Side-chain changes in a minibinder against a barstar domain protein

The target was a barstar (barnase inhibitor) domain-containing protein from Actinomycetes.

Target sequence: MTTTYTVDGRRVVDRDSFYAELGRAVNGPGGYFGGNLDALVDCLRGGFGTPEDEPFDFRITHADDVRTALGPKLYAEVVDVFATSGVPLQTA

Starting binder sequence: NSPPVRKAEEIIKRMAEAREKVGEGLEKAKEKLGELIEESARLVKAEMGDPDVLRDLEFFAELFEENKDEMEVELVQQYFEHAMLALQRAASRQ

Structure prediction before any mutation:
Amino acid sequence: MTTTYTVDGRRVVDRDSFYAELGRAVNGPGGYFGGNLDALVDCLRGGFGTPEDEPFDFRITHADDVRTALGPKLYAEVVDVFATSGVPLQTA
Amino acid sequence: NSPPVRKAEEIIKRMAEAREKVGEGLEKAKEKLGELIEESARLVKAEMGDPDVLRDLEFFAELFEENKDEMEVELVQQYFEHAMLALQRAASRQ
């Protein structure tokens, strides 16, 4: 059984809303799951709402909207953070 | 431990104590949480020189202000825990 956290790309219009949507996906409305790339790396290591003993992954819907909102450089850095952390990320 | 690290450890202890008491007074806990987040940001900015943690704490403070009216006990407790871990990260980089 694998928990999938879904980022709704339609809710992402800039950097801050991206991190807010990550926080909502993992920890519910008003939740936190990082506010920059370093914090996101730390969050993906565990202890910030994801399961400790079960697998999990992430999915971004409307990923083109997210890429537009973040710009291609920050978007690629986010993708690289998930890959480097060993946490699967699906984009649609 | 250096003086900024000891100050961070003291704030972390105060956050932990406040976290244990959230169920005893939710609105008072929210006020304390806001105060401790601001105190943490000031410490990181003035004495640790960690712009990444500072920016993360500033984002965290904004998220708190946007959501505090709707927060219940469990989310307030999560905020305390996250704030403690963010400050611990800055301290560990000293």

All structures and outcomes here were predicted by computation, and none was measured in an experiment.

The first mutant changed the binder's Glu10 to Gly and Arg55 to Glu. Glu10, in helix 1, had no lasting contact with the target, while Arg55, in helix 3, lay against the target's Arg15. This mutant was predicted to be a far better binder than the starting design. Glu55 formed a salt bridge with Arg15 and a hydrogen bond to target Asn36, while Gly10 stayed out of contact. Turning repulsion into attraction was the likely reason, although neither change was tested alone. Both were carried forward in the running best.

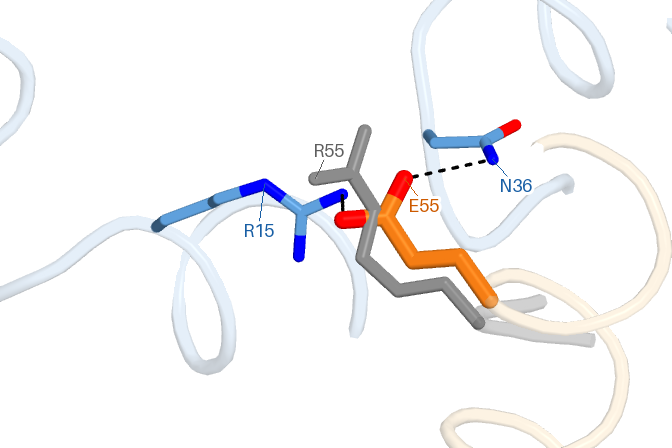
Arg55 to Glu, with the old side chain in gray, the new one in orange, and target Arg15 and Asn36 in blue. Each close-up shows one of several predicted models, with close polar atoms joined by dashes; a bond that most other predictions lack is treated as absent in the text.

In helix 4, Leu75 to Phe was paired with His82 to Met. Leu75 had touched target Gly30, and His82 had rested against target Tyr32 and Phe48. Predicted affinity went down sharply. Phe75 met target Asn27 instead of Gly30, Met82 kept both aromatic neighbors, and binder Arg93 lost its salt bridge to target Asp38. Either added bulk at 75 or the loss of the histidine ring could have disturbed the fit.

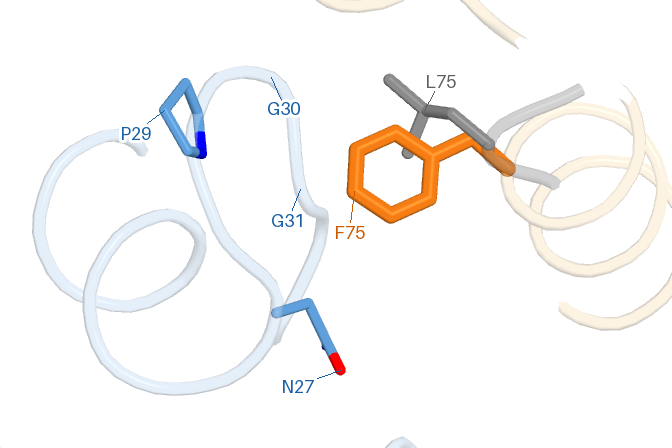
Leu75 to Phe, with target Asn27, Pro29, Gly30 and Gly31.

Asp52 to Phe and Leu63 to Ile came next, both in helix 3. Asp52 had made a backbone hydrogen bond with target Asn36 and sat against the like-charged Asp38, while Leu63 had touched target Tyr32. Following these changes, the complex showed greatly impaired binding in the model. The new residues kept the same partners, so the contacts did not explain the loss. Removing a repulsion was not enough to make this pair favorable.

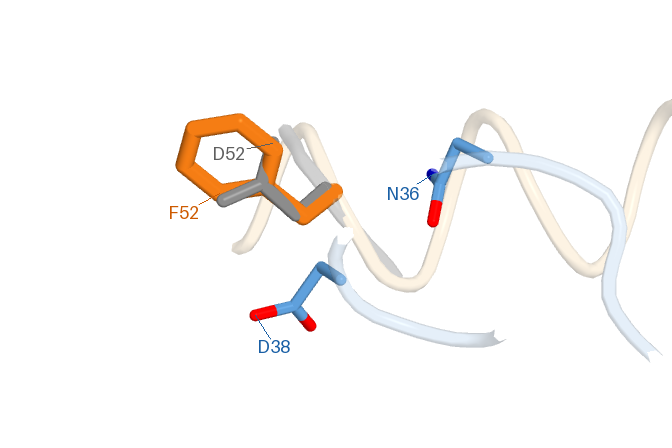
Asp52 to Phe, with target Asn36 and Asp38.

Another mutant combined Asn67 to Ile in helix 3 with Arg89 to Met in helix 4. Asn67 had touched target Gly30, and Arg89 had formed a salt bridge with target Asp42. The mutant was computed to be a far worse binder than the running best. It could not be placed reliably on the target, leaving its contacts unknown. Methionine cannot make a salt bridge, which may have contributed, but the two changes were not separated.

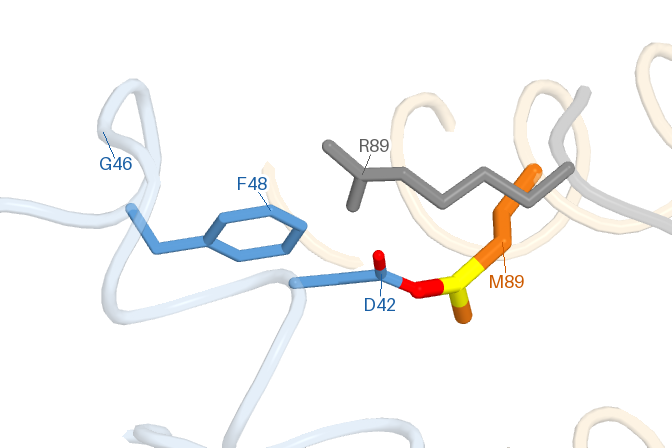
Arg89 to Met, with target Asp42, Gly46 and Phe48.

Asp56 to Glu lengthened a helix 3 side chain that had hydrogen-bonded to target Tyr32 and the backbone of Gly35, while touching Tyr32 and Ala39. Predicted affinity fell steeply. Glu56 kept the bond to Tyr32 but lost the one to Gly35, and binder Phe59 lost contact with target Gly34. Since the charge was unchanged, the extra methylene group probably fitted poorly against this target loop.

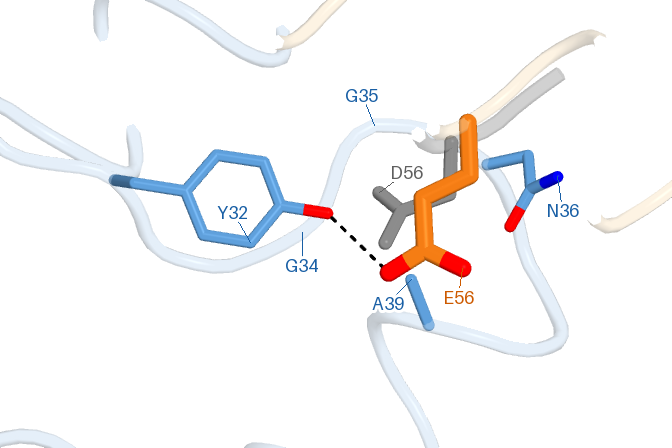
Asp56 to Glu, with target Tyr32, Gly35, Asn36 and Ala39.

Phe59 to Arg and Leu63 to Phe were made together in helix 3. Phe59 had spread across target Asp16, Tyr19, Tyr32, Gly34 and Gly35, and Leu63 had leaned on Tyr32. After these changes, modelled binding was severely impaired. Arg59 touched only Tyr19 and made no salt bridge with Asp16, while Phe63 stayed on Tyr32. Losing the broad aromatic cover at 59 was a plausible cause, though the larger residue at 63 may have shared the blame.

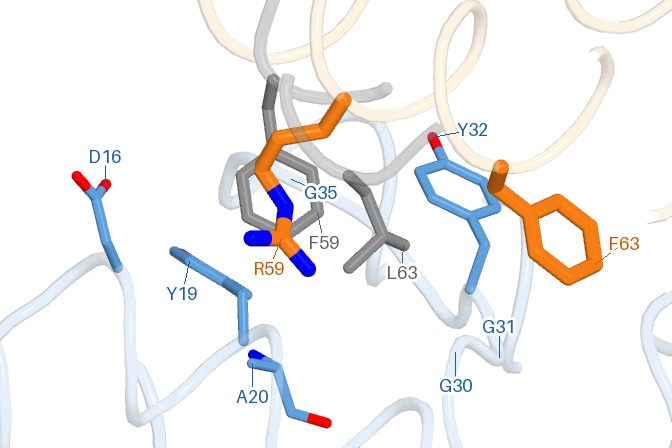
Phe59 to Arg and Leu63 to Phe, with target Asp16, Tyr19, Tyr32 and Gly35.

Phe60 to Leu replaced a helix 3 ring that had rested on target Tyr32. This mutant was predicted to be a worse binder than the running best. Leu60 still reached Tyr32, but binder Asp56 no longer touched target Ala39. An aromatic ring probably matched the tyrosine better than a smaller, branched side chain did.

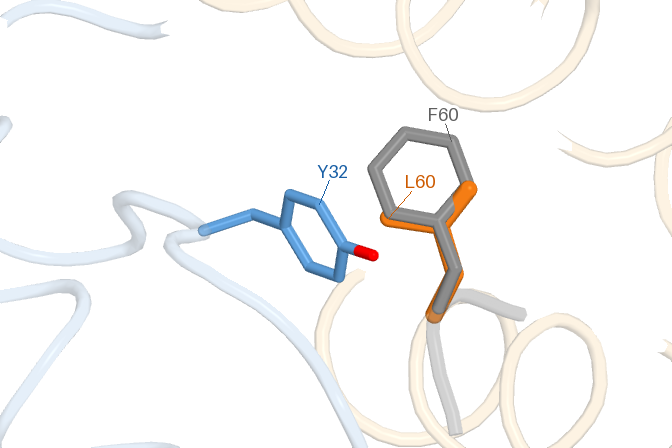
Phe60 to Leu, with target Tyr32.

Leu75 to Glu put a charge where helix 4 had met target Gly30. Computed affinity dropped a long way. Glu75 had no stable contact with the target, although binder Leu63 now reached Gly30. Glycine offers no side chain to pair with a carboxylate, so glutamate likely preferred water to the surface that leucine had covered.

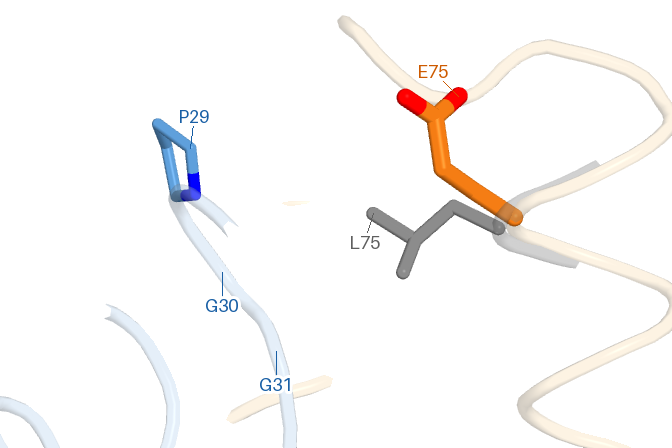
Leu75 to Glu, with target Pro29, Gly30 and Gly31.

Asp52 to Leu was then combined with Asp56 to Tyr. In helix 3, Asp52 had adjoined target Asn36 and Asp38, and Asp56 had hydrogen-bonded to target Tyr32 and Gly35. Following the pair of changes, the complex showed much weaker predicted binding. No dependable arrangement of the two proteins emerged. Tyrosine may have been too large for the space at 56, but that could not be checked or separated from the effect of Leu52.

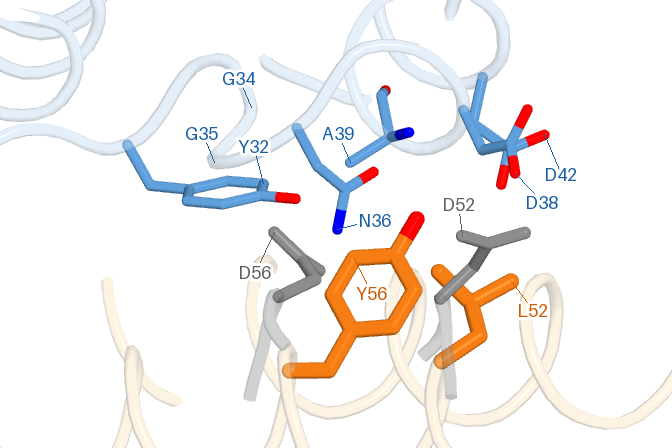
Asp56 to Tyr and Asp52 to Leu, with target Tyr32, Gly35, Asn36 and Asp38.

Phe59 to Trp enlarged the ring lying between the target's helical Asp16 and Tyr19 and its loop residues Tyr32, Gly34 and Gly35. In the prediction, this mutant was about as good a binder as the running best. Trp59 kept all those neighbors and added target Ala20. The patch seemed to accept either ring without rewarding extra size, and Phe59 was retained.

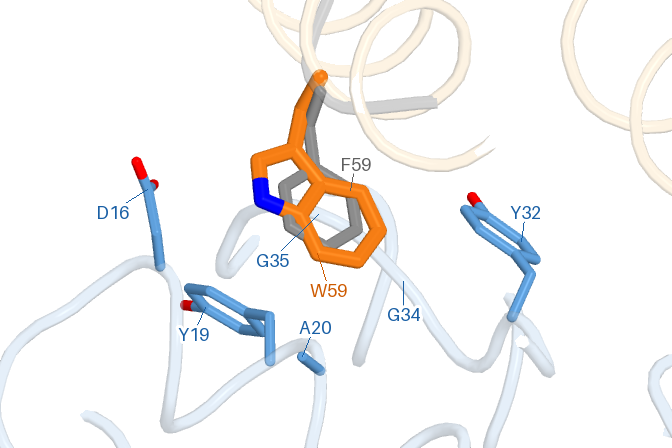
Phe59 to Trp, with target Asp16, Tyr19, Ala20, Tyr32, Gly34 and Gly35.

Glu55 to Tyr altered the helix 3 residue that had paired with target Arg15 and hydrogen-bonded to Asn36. Predicted affinity went down by a wide margin. Tyr55 lay against target Arg15 and Gly35 and hydrogen-bonded to Asp16, while binder Asp56 shifted its packing from target Tyr32 and Ala39 to Gly35 and Asn36. The new contacts apparently could not make up for the lost charge pair and the disturbance next door.

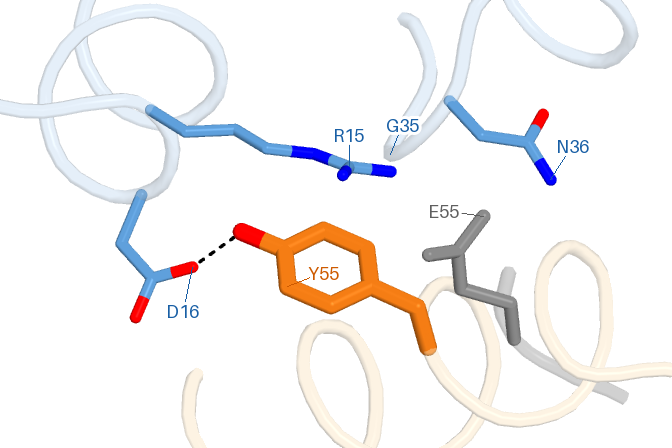
Glu55 to Tyr, with target Arg15, Asp16, Gly35 and Asn36.

Phe60 to Trp and Leu63 to Phe enlarged two helix 3 residues that had both touched target Tyr32. With these changes, computed binding was greatly impaired. The binder's position on the target was too uncertain for contacts to be read. Crowding around Tyr32 was a possible cause, from either change or both.

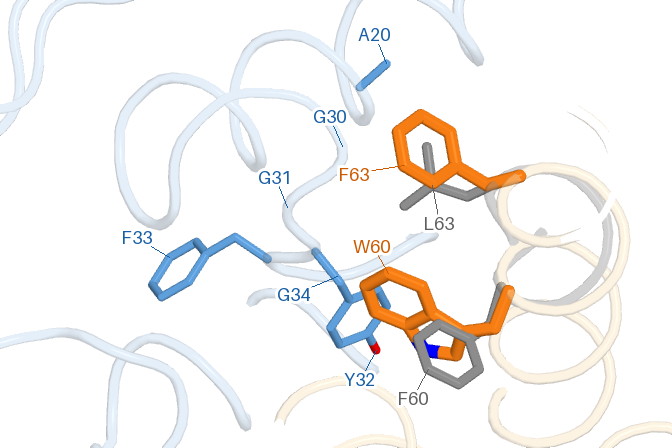
Leu63 to Phe and Phe60 to Trp, overlaid on the earlier design's pose, with target Gly30, Tyr32 and Phe33.

Asp56 to Leu placed a nonpolar side chain of similar shape where aspartate had hydrogen-bonded to target Tyr32 and Gly35. The mutant was expected to be a far worse binder than the running best. Leu56 touched target Tyr32, Gly35 and Ala39 but made neither hydrogen bond. Together with the glutamate result, this suggested that the site needed polar atoms on a short side chain.

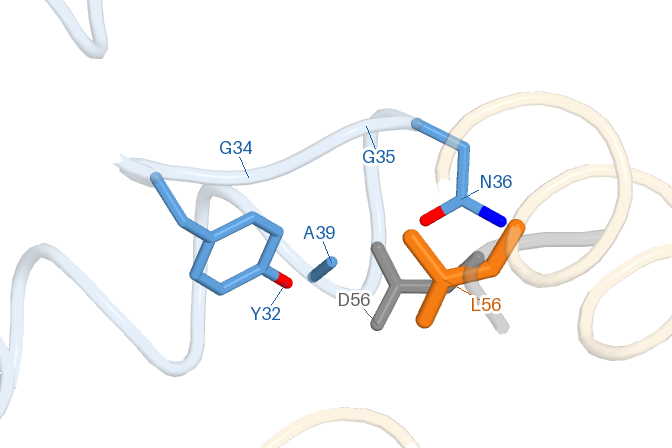
Asp56 to Leu, with target Tyr32, Gly35, Asn36 and Ala39.

Ala86 to Ile added bulk at a helix 4 position that had made no consistent contact with the target. Predicted affinity went up. Ile86 reached target Tyr32, and binder Gln78 gained a hydrogen bond to target Asn27. The larger hydrophobic side chain probably filled space beside the tyrosine that alanine had left open. This mutant became the running best, carrying Ile86 forward with Gly10 and Glu55.

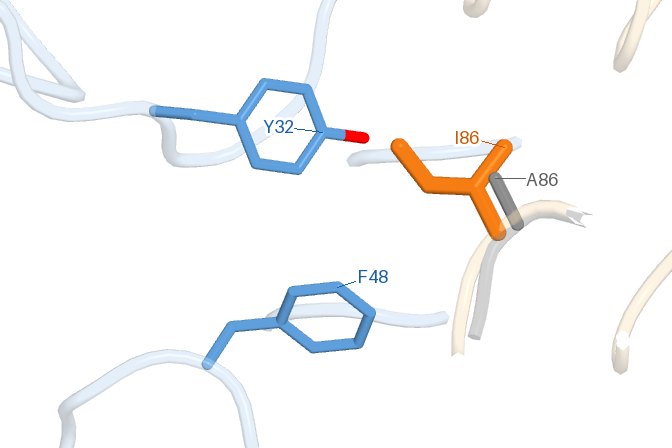
Ala86 to Ile, with target Tyr32 and Phe48.

Leu85 to Glu changed the adjacent helix 4 residue, which had lain against target Phe48. Following this change, the complex showed essentially unchanged binding in the model. Glu85 still touched Phe48, perhaps through its methylene groups while its charge stayed in water. Leu85 was kept.

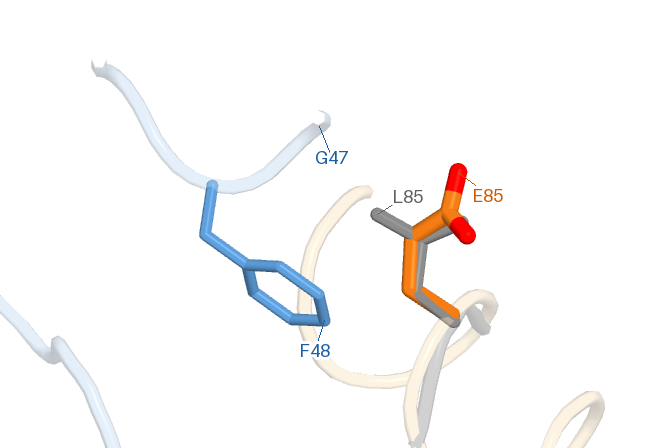
Leu85 to Glu, with target Gly47 and Phe48.

Asp56 to Glu was also tried with Asn67 to Leu, both in helix 3. Asp56 had hydrogen-bonded to target Tyr32 and Gly35, and Asn67 had touched target Gly30. This mutant was predicted to be a much poorer binder than the running best. Glu56 bonded to Tyr32 and the backbones of target Gly35 and Asn36, and Leu67 stayed on Gly30, but binder Gln78 lost its bond to target Asn27. The contacts did not readily explain so large a loss. Glutamate had already been costly alone, so its length may have strained the fit even when its hydrogen bonds formed, though Leu67 could also have contributed.

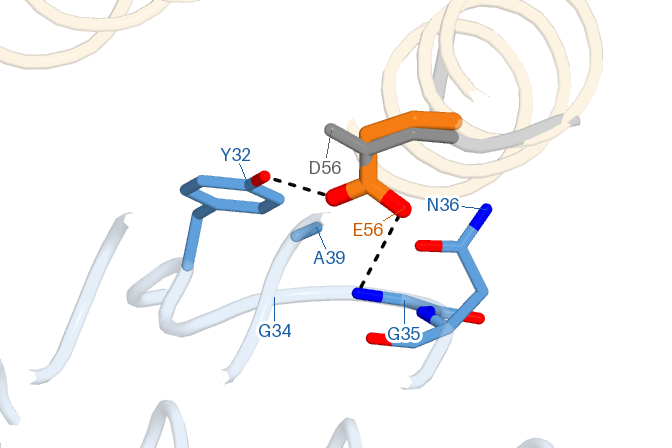
Asp56 to Glu, with target Tyr32, Gly34, Gly35, Asn36 and Ala39.

The best design overall carried Glu10 to Gly, Arg55 to Glu and Ala86 to Ile, and was predicted to bind far better than the start, with a confidently modelled interface.

Final binder sequence: NSPPVRKAEGIIKRMAEAREKVGEGLEKAKEKLGELIEESARLVKAEMGDPDVLEDLEFFAELFEENKDEMEVELVQQYFEHAMLILQRAASRQ

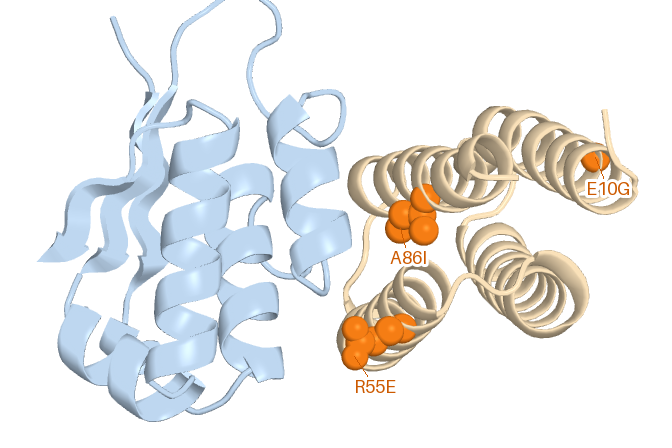
The whole final complex, with the target in pale blue, the binder in pale orange, and side chains that differ from the start as orange spheres.

The predictions favored a binder whose helices 3 and 4 surrounded target Tyr32 with well-fitted side chains. These were Phe or Trp at 59, Phe rather than Leu at 60, and Ile rather than Ala at 86, alongside Leu63 and His82, which were changed only in pairs. Position 56 called for the short, hydrogen-bonding aspartate. Near target Gly30, leucine suited position 75, while position 85 accepted Leu or Glu against target Phe48.

Around that center, the predictions favored complementary charges, with binder Glu55 facing target Arg15. The best design also kept Arg89 and Arg93 against the target's acidic Asp38 and Asp42 patch, though neither arginine was tested alone. The changes to avoid were lengthening Asp56 or making it nonpolar, giving up the negative charge at 55, and putting one at 75. Pairs that removed the ring at 59, replaced Asn67 and Arg89 with nonpolar residues, or enlarged both 60 and 63 were also strongly disfavored.